The surface that this nanobody (VHH) covers combines an extended loop near the target's N terminus with neighbouring helices, presenting exposed backbone, hydrophobic side chains and a polar rim. The target is the addiction module toxin RelE from Bacteroidota, possibly a single domain of it. Binding has not been measured; every structure and outcome here is a computational prediction.

Target sequence: MKKIRELVFYREYATDFIQEQPDNVQKKIFHVLNIVRTYDPIPPMFFKHVEAGLYEIRIEFQSNIYRIFWLKGQICSCGVL

Starting nanobody sequence: EVQLVESGGGLVQPGGSLTLSCAASGFTSSNQFMAWYRQAPGKKRELVAGIYSIGVLRYMDSVKGRFTISRDNAKNSVYLQMNSLRAEDTAVYYCAASEGFSSKYYYWGQGTLVTVSS

The predicted pose of the binder on its target:
Amino acid sequence: MKKIRELVFYREYATDFIQEQPDNVQKKIFHVLNIVRTYDPIPPMFFKHVEAGLYEIRIEFQSNIYRIFWLKGQICSCGVL
Amino acid sequence: EVQLVESGGGLVQPGGSLTLSCAASGFTSSNQFMAWYRQAPGKKRELVAGIYSIGVLRYMDSVKGRFTISRDNAKNSVYLQMNSLRAEDTAVYYCAASEGFSSKYYYWGQGTLVTVSS
Repeated sequence: MKKIRELVFYREYATDFIQEQPDNVQKKIFHVLNIVRTYDPIPPMFFKHVEAGLYEIRIEFQSNIYRIFWLKGQICSCGVL
Repeated sequence: EVQLVESGGGLVQPGGSLTLSCAASGFTSSNQFMAWYRQAPGKKRELVAGIYSIGVLRYMDSVKGRFTISRDNAKNSVYLQMNSLRAEDTAVYYCAASEGFSSKYYYWGQGTLVTVSS
């Protein structure tokens, strides 16, 4: 699938969190990140606007909700609720 | 066995450009992170740019906008396009890879020297 958005991690913040997760969680997170890279529009179940320039990528997997914050074209953080 | 072979280093004037290449073989994992690190004399090795197998990117702050990492899955290769080179970019550049997202096991190439000098 052709890239239509470039995703870039800002420093180590999100990658440190992702690296601590089990392999199946990591695969799911990166699957959704690839959807964000390649779909127009991004399916609303994965993506919402929070405020000017800030977006949330939301991944539901195995009873957890992983949230990735995307600001000015950069992935700034990742966490679970 | 995983093997990483770098090429493309050399001497270039400030403001110039170089393209580094790294050919990889022998990976057994479906997920991998590939990256360029650099090390100047007397300094710690530092991440320059990285690319995940699905194409998500990472750059150190000082190279963002000047360097571009890219990946050719058909050739199993990773590239670093370096533009607007500065004297502080002088270093030995290493191709690195890990399987999956674990940072415990990095495979390293032998390095290629980039010298930015008048």

Numbering is sequential along each chain and follows no antibody scheme. CDR2 supplies most of the starting interface. Its Leu57 forms backbone hydrogen bonds with target Leu7 and Phe9, while its Tyr52, Ile54, Val56 and Arg58 gather around target Phe9 and Phe30. From CDR3, Phe101 rests against target Gln26 and Phe30. In the framework, Asp61 makes a salt bridge with target Arg11, and Lys64 hydrogen-bonds to target Gln74. All edits are in the binder, and each variant is built from and compared with the parent sequence, meaning the best design so far.

The first variant combines p.Gly55Arg, p.Val56Tyr and p.Tyr59Arg in CDR2 with p.Ser103Val in CDR3, and is inferior by the score. Of the replaced residues only Val56 is well engaged, lying against target Leu7, Phe9 and Leu33. The variant cannot be placed reliably on the target, so its new contacts are unknown, although crowding by tyrosine is one possibility.

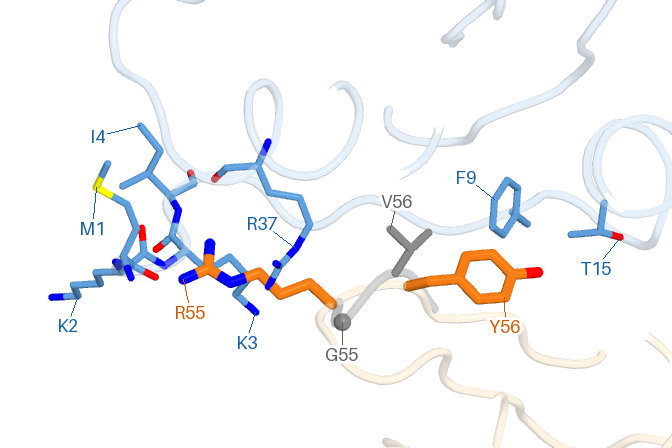
The edits p.Val56Tyr and p.Gly55Arg are laid onto the parent pose, with old side chains gray, new ones orange, and target residues, including Phe9, Thr15 and Arg37, blue. Here and below, any dashes link polar atoms that lie close in one sampled model; the discussion ignores those that don't recur across predictions.

On its own, p.Gly55Trp is expected to hurt. Gly55 only grazes target Arg37, and with tryptophan there is no dependable model of the complex. This part of CDR2 may need the small size or backbone freedom of glycine.

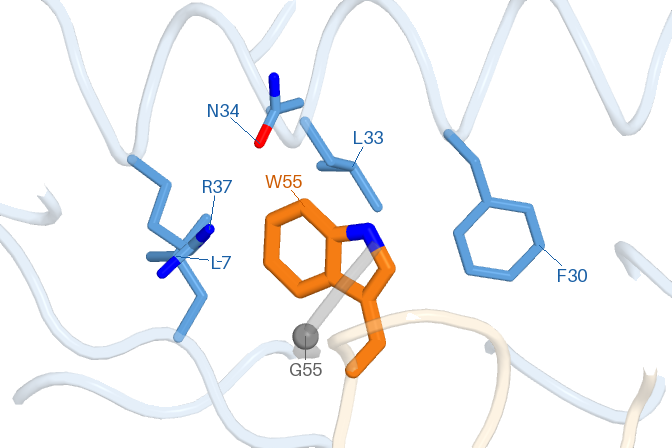
The edit p.Gly55Trp is shown near target Leu33, Asn34 and Arg37.

Together, the CDR2 edits p.Tyr52Met, p.Gly55His, p.Val56Tyr and p.Arg58Asp give a variant that is inferior by the score. In the parent sequence, Tyr52 lies against target Phe9 and Phe30, while Arg58 touches target Phe9 and Glu12 and hydrogen-bonds to the Arg11 backbone. Losing an aromatic ring and bringing a negative charge near a glutamate could both be costly, but no trustworthy pose emerges to show it.

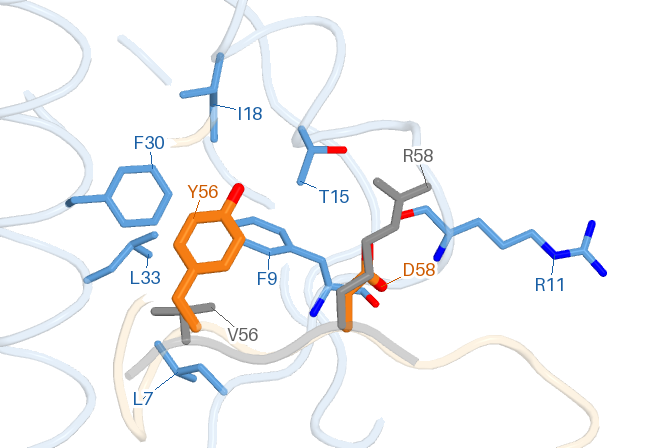
The edits p.Val56Tyr and p.Arg58Asp are overlaid on the parent pose, beside target Leu7, Phe9, Arg11 and Leu33.

The pair p.Tyr52Phe and p.Gly55Asp is expected to hurt. Phenylalanine retains the ring that meets target Phe9 and Phe30, and aspartate could in principle pair with target Arg37, yet the binder's placement becomes uncertain. The result fits a preference for glycine at position 55, without excluding a role for the tyrosine hydroxyl.

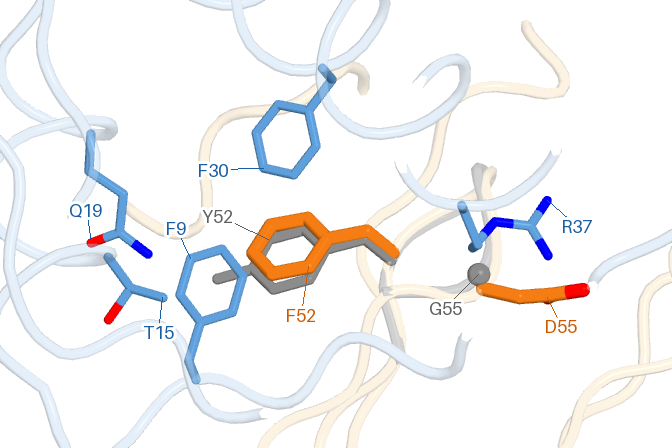
The edits p.Tyr52Phe and p.Gly55Asp appear with target Phe9, Phe30 and Arg37.

With p.Val56Leu alone, the design is inferior by the score. Leucine is hydrophobic like valine, but the packing against target Leu7, Phe9 and Leu33 gives way to an unresolved binding mode. Shape therefore seems to matter, with the site suiting a short side chain that branches close to the backbone.

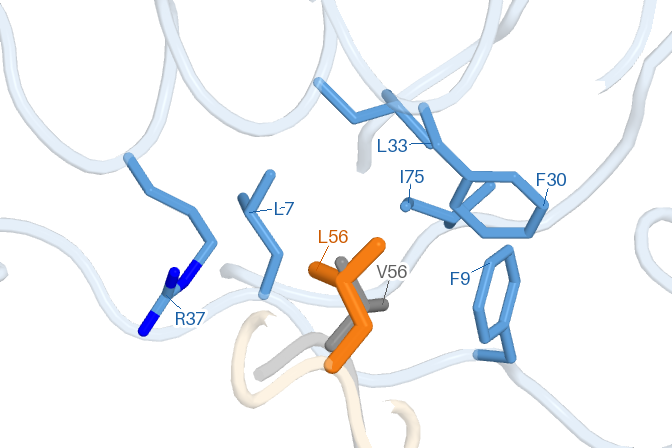
The edit p.Val56Leu is drawn among target Leu7, Phe9, Leu33 and Ile75.

A variant spanning all three CDRs, with p.Asn31Trp, p.Ile54Phe, p.Val56Asn and p.Phe101Val, is expected to hurt. Asn31 has no lasting target contact, whereas Ile54 and Phe101 both lean on target Phe30. The edits reshape those two side chains and put a polar amide at hydrophobic position 56. Without a credible pose, their effects cannot be separated.

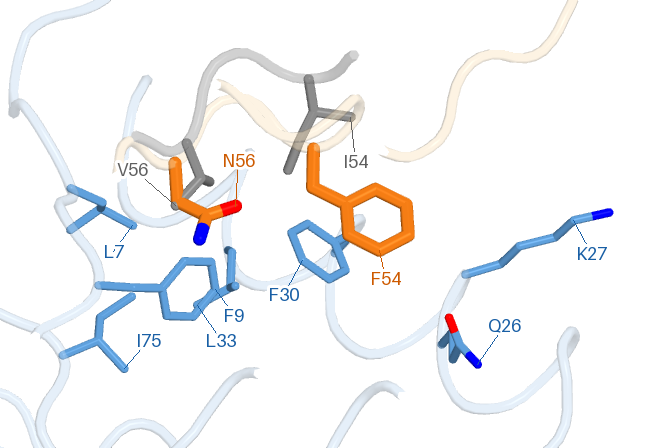
The edits p.Ile54Phe and p.Val56Asn are superimposed on the parent pose, near target Leu7, Phe9, Phe30 and Leu33.

Combining p.Ile54Val with p.Phe101Tyr gives a variant that is far superior by the score. Val54, one carbon smaller, keeps the contacts with target Phe30 and Asn34 and the backbone hydrogen bond to Arg37. Tyr101 retains target Gln26 and Phe30 and adds Lys27, a partly polar setting that plausibly suits a hydroxylated ring. Elsewhere, binder Ser103 gains a hydrogen bond to target Gln19, and binder Arg58 exchanges its contacts with target Arg11 and Glu12 for packing against Thr15. Neither edit can be credited alone, and both enter the parent sequence.

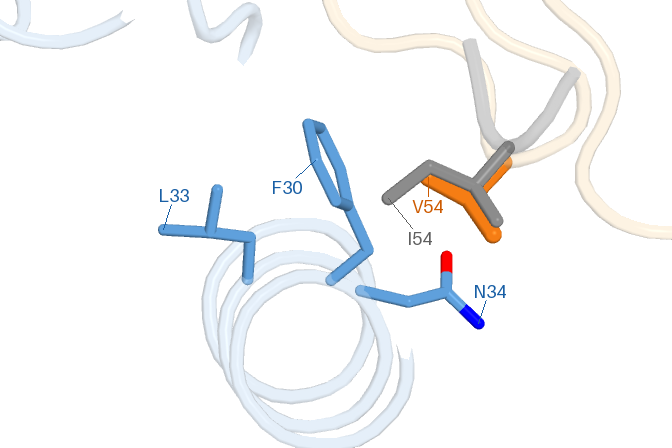
The edit p.Ile54Val is shown against target Phe30, Leu33 and Asn34.

On this new background, p.Arg58Gln with p.Tyr101Thr is expected to hurt greatly. The edits remove the long cationic side chain beside target Phe9 and Thr15, and the ring spanning target Gln26, Lys27 and Phe30. Threonine is probably too short to cover that stretch of helix, though the modelled complex is too uncertain to tell.

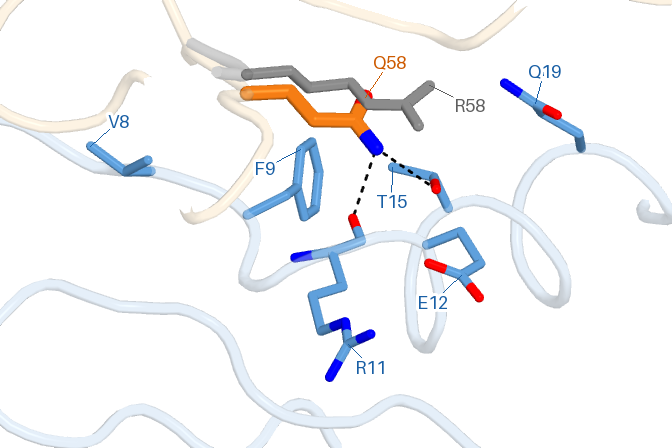
The edit p.Arg58Gln appears beside target Phe9, Arg11, Glu12 and Thr15.

When p.Arg58Gln is paired with p.Tyr101Phe, the variant is far inferior by the score. Phe101 preserves the contacts of tyrosine. Gln58 stays against target Phe9 and hydrogen-bonds to the Arg11 backbone, but leaves Thr15. The contact changes point towards position 58, although the lost hydroxyl at 101 may contribute.

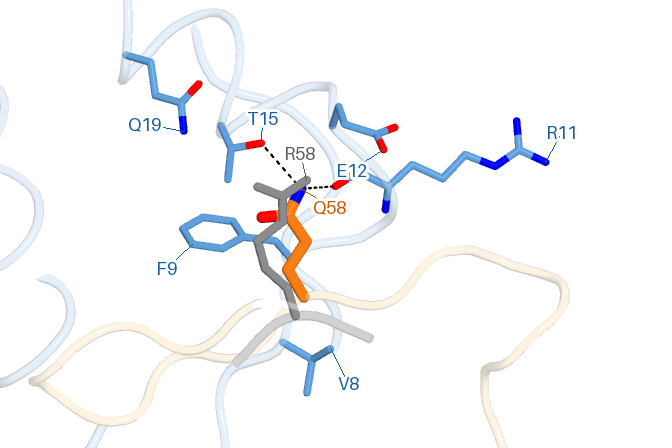
The edit p.Arg58Gln is drawn with target Phe9, Arg11 and Thr15.

The edits p.Ser53Glu and p.Tyr101Phe leave the design about level by the score, and neither is retained. Position 53 in CDR2 has no persistent target contact with either residue. Phe101 loses target Phe30, and binder Ser103 touches target Gln19 without its hydrogen bond. Either these losses matter little here or the glutamate offsets them.

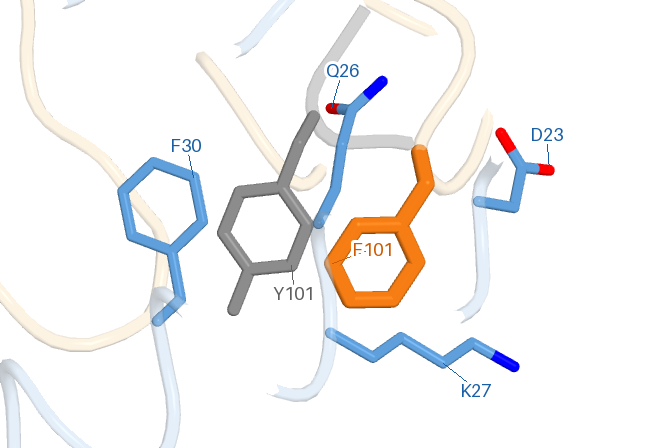
The edit p.Tyr101Phe is shown with target Asp23, Gln26, Lys27 and Phe30.

The single edit p.Ser53Asp is expected to help, and it joins the parent sequence. Neither serine nor aspartate engages the target steadily, so the contacts do not explain the gain. An effect on CDR2 conformation or on longer-range electrostatics is conceivable.

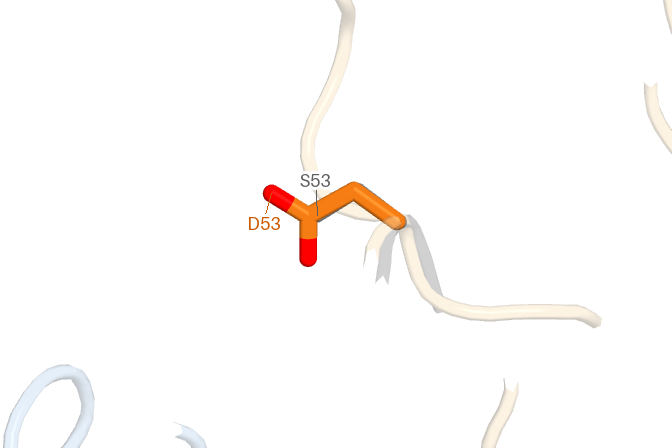
The edit p.Ser53Asp is shown with no target residue close enough to draw.

A variant carrying p.Leu57Tyr and p.Lys104Thr is much inferior by the score. Tyr57 reproduces leucine's packing against target Glu6 and Val8 and its backbone bonds to Leu7 and Phe9. In CDR3, Thr104 loses the lysine's faint contact with target Gln19. Binder Arg58 regains target Glu12 and the Arg11 backbone, and hydrogen-bonds to Thr15 instead of packing against it. These modest changes do not readily explain so large a loss.

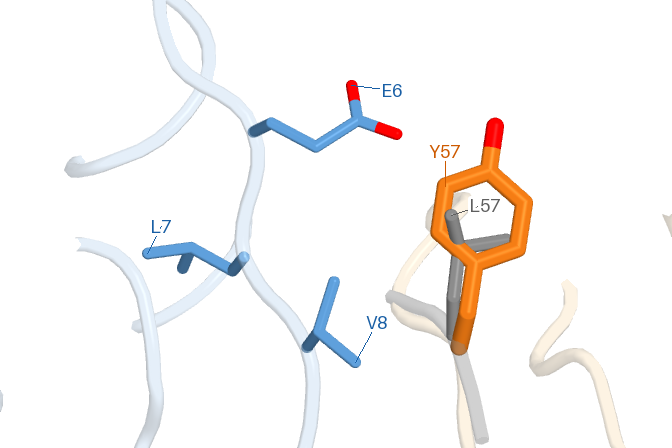
The edit p.Leu57Tyr appears alongside target Glu6, Leu7 and Val8.

The set p.Ser30Pro, p.Gln32Leu, p.Gly100Ser and p.Ser103Thr is superior by the score, and all four edits are carried forward. Positions 30 and 32 in CDR1 and 100 in CDR3 make no regular target contact before or after, while Thr103 keeps the hydrogen bond to target Gln19. Introducing proline, replacing glycine and adding a branched side chain might stiffen the loops, but no individual contribution is isolated.

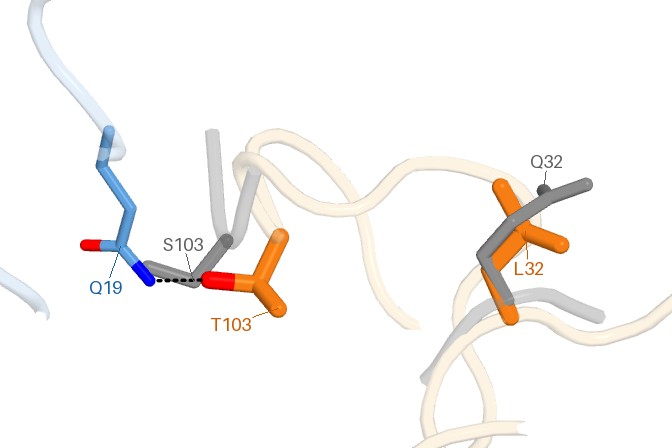
The edits p.Ser103Thr and p.Gln32Leu are drawn with target Gln19.

Applied together, p.Tyr52Leu, p.Val54Asp, p.Tyr101His and p.Thr103Ser are expected to hurt severely. Tyr52, Val54 and Tyr101 all touch target Phe30 in the parent sequence, so that ring's partners change at once, and no convincing pose remains. A carboxylate at position 54 would seem poorly suited to such a nonpolar neighbour.

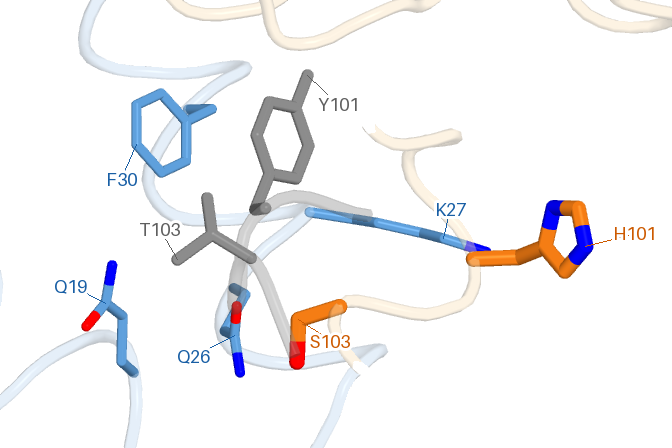
The edits p.Tyr101His and p.Thr103Ser are laid onto the parent pose, near target Gln19, Gln26, Lys27 and Phe30.

With p.Phe33Ile, p.Arg58Lys, p.Tyr101Phe and p.Thr103Ser, the design is far inferior by the score. Position 33 in CDR1 remains without a stable contact. Lys58 gains a salt bridge to target Glu12 and hydrogen bonds to Thr15 and the Arg11 backbone, and Phe101 leaves target Lys27 while adding Thr15, Ile18 and Gln19. However, binder Val54 loses target Phe30 and Arg37, binder Ser102 loses its backbone hydrogen bond to target Gln26, and Ser103 only brushes target Gln19. The new interactions apparently do not compensate for this rearrangement.

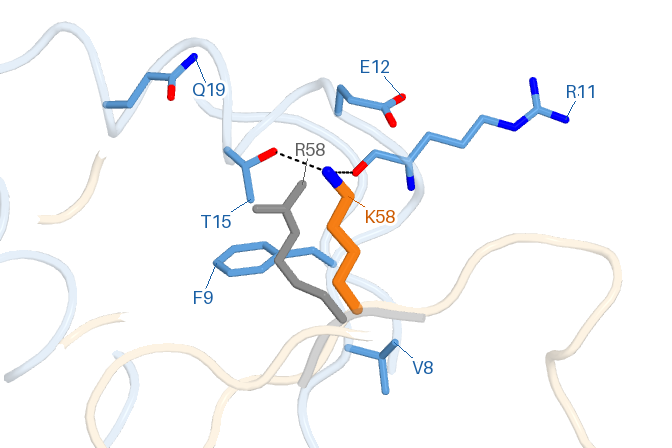
The edit p.Arg58Lys is shown among target Phe9, Arg11, Glu12 and Thr15.

The combination of p.Thr28Pro, p.Asp53Glu, p.Tyr101Phe and p.Thr103Ser is expected to hurt. Positions 28 in CDR1 and 53 in CDR2 still lack steady contacts, Phe101 keeps target Gln26, Lys27 and Phe30, and Ser103 keeps the bond to target Gln19. The contacts thus offer no explanation.

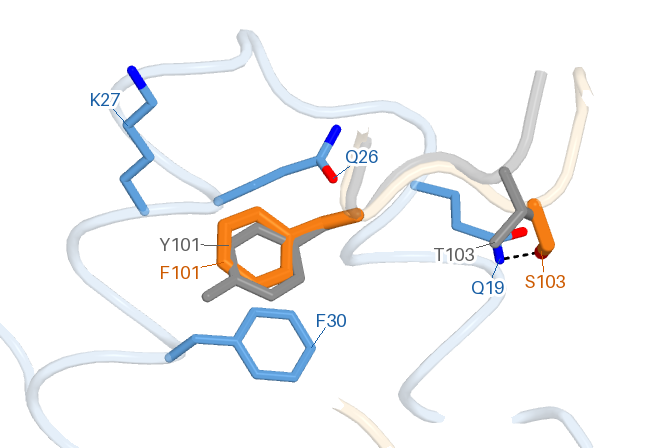
The edits p.Tyr101Phe and p.Thr103Ser appear with target Gln19, Gln26, Lys27 and Phe30.

Changing CDR2 through p.Tyr52Leu, p.Val56Leu, p.Arg58Ser and p.Tyr59Val makes the variant much inferior by the score. Tyr59 merely skims target Val8, but the other three original residues all contact target Phe9. Disturbing them together may be why the binder has no well-defined placement, and leucine at 56 is already unfavorable alone in the starting design.

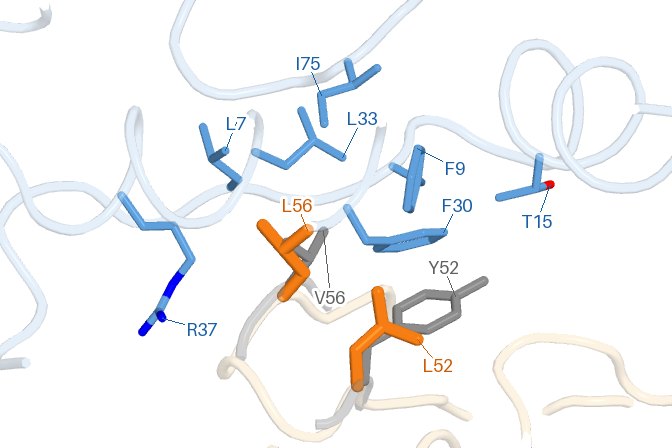
The edits p.Val56Leu and p.Tyr52Leu are overlaid on the parent pose, beside target Leu7, Phe9, Phe30 and Leu33.

Without other edits, p.Tyr101Phe and p.Thr103Ser are expected to hurt. The ring at 101 keeps its target partners, but the hydrogen bond from position 103 to target Gln19 fades to a marginal contact. That bond survives in the earlier unfavorable variant that also carries p.Thr28Pro and p.Asp53Glu, so its loss may not be the whole explanation.

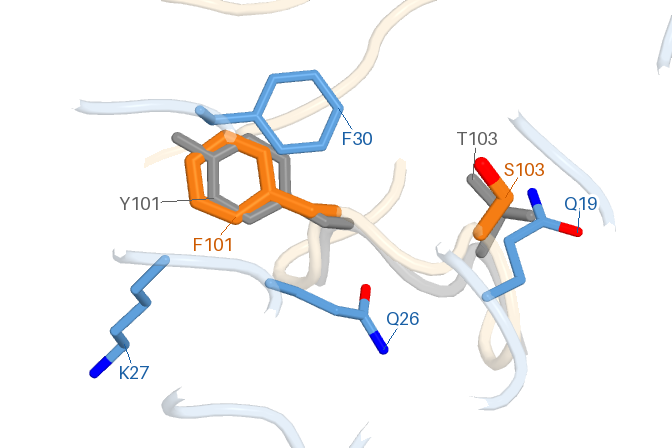
The edits p.Tyr101Phe and p.Thr103Ser are drawn near target Gln19, Gln26, Lys27 and Phe30.

The variant p.Val56Trp is far inferior by the score. A large indole replaces the valine nestled against target Leu7, Phe9 and Leu33, and the complex is no longer reliably modelled. As with leucine, the likely difficulty is a poor fit to a compact hydrophobic site.

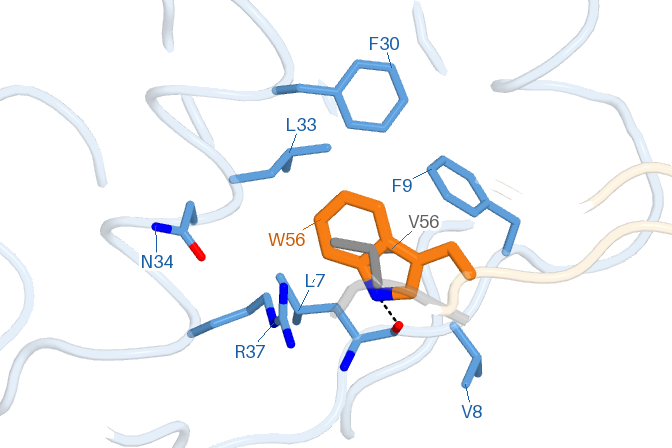
The edit p.Val56Trp is shown among target Leu7, Phe9, Phe30 and Leu33.

The best design overall carries p.Ser30Pro, p.Gln32Leu, p.Ser53Asp, p.Ile54Val, p.Gly100Ser, p.Phe101Tyr and p.Ser103Thr. It is far superior to the starting design by the score, and its interface is predicted with moderate confidence.

Final nanobody sequence: EVQLVESGGGLVQPGGSLTLSCAASGFTSPNLFMAWYRQAPGKKRELVAGIYDVGVLRYMDSVKGRFTISRDNAKNSVYLQMNSLRAEDTAVYYCAASESYSTKYYYWGQGTLVTVSS

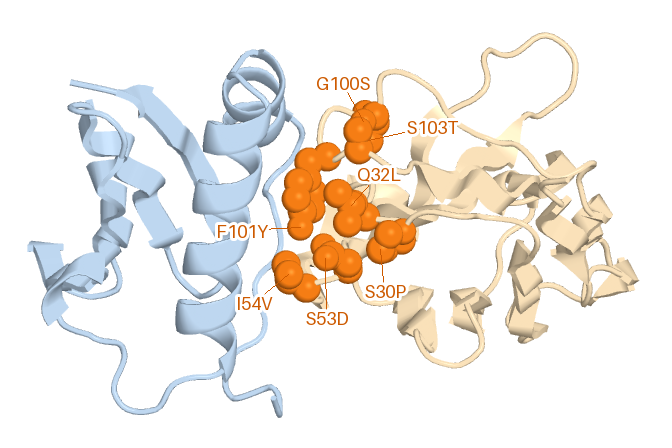
The whole final complex is shown with the target pale blue, the binder pale orange, and side chains that differ from the start as orange spheres.

Against this target, the predictions favor a CDR2 that pairs its backbone with target Leu7 and Phe9 through Leu57 and fits closely around target Phe9, Phe30 and Leu33. The preferred binder side chains are aromatic tyrosine at 52, compact valines at 54 and 56, and long, cationic arginine at 58, with glycine at 55 and framework Asp61 facing target Arg11. In CDR3, they favor tyrosine at 101 across target Gln26, Lys27 and Phe30, a backbone bond from Ser102 to target Gln26, and threonine at 103 bonding to target Gln19. Aspartate at binder position 53 is favored despite having no steady contact.

Only the preferences at binder positions 53, 55 and 56 rest on single edits; the others come from combined edits or modelled contacts. The predictions argue most directly against enlarging Val56 or placing bulk at Gly55, and more tentatively against replacing Tyr52, Leu57 or Arg58, or shrinking the ring at 101. They also caution against accepting extra polar contacts when these come with lost packing around target Phe30.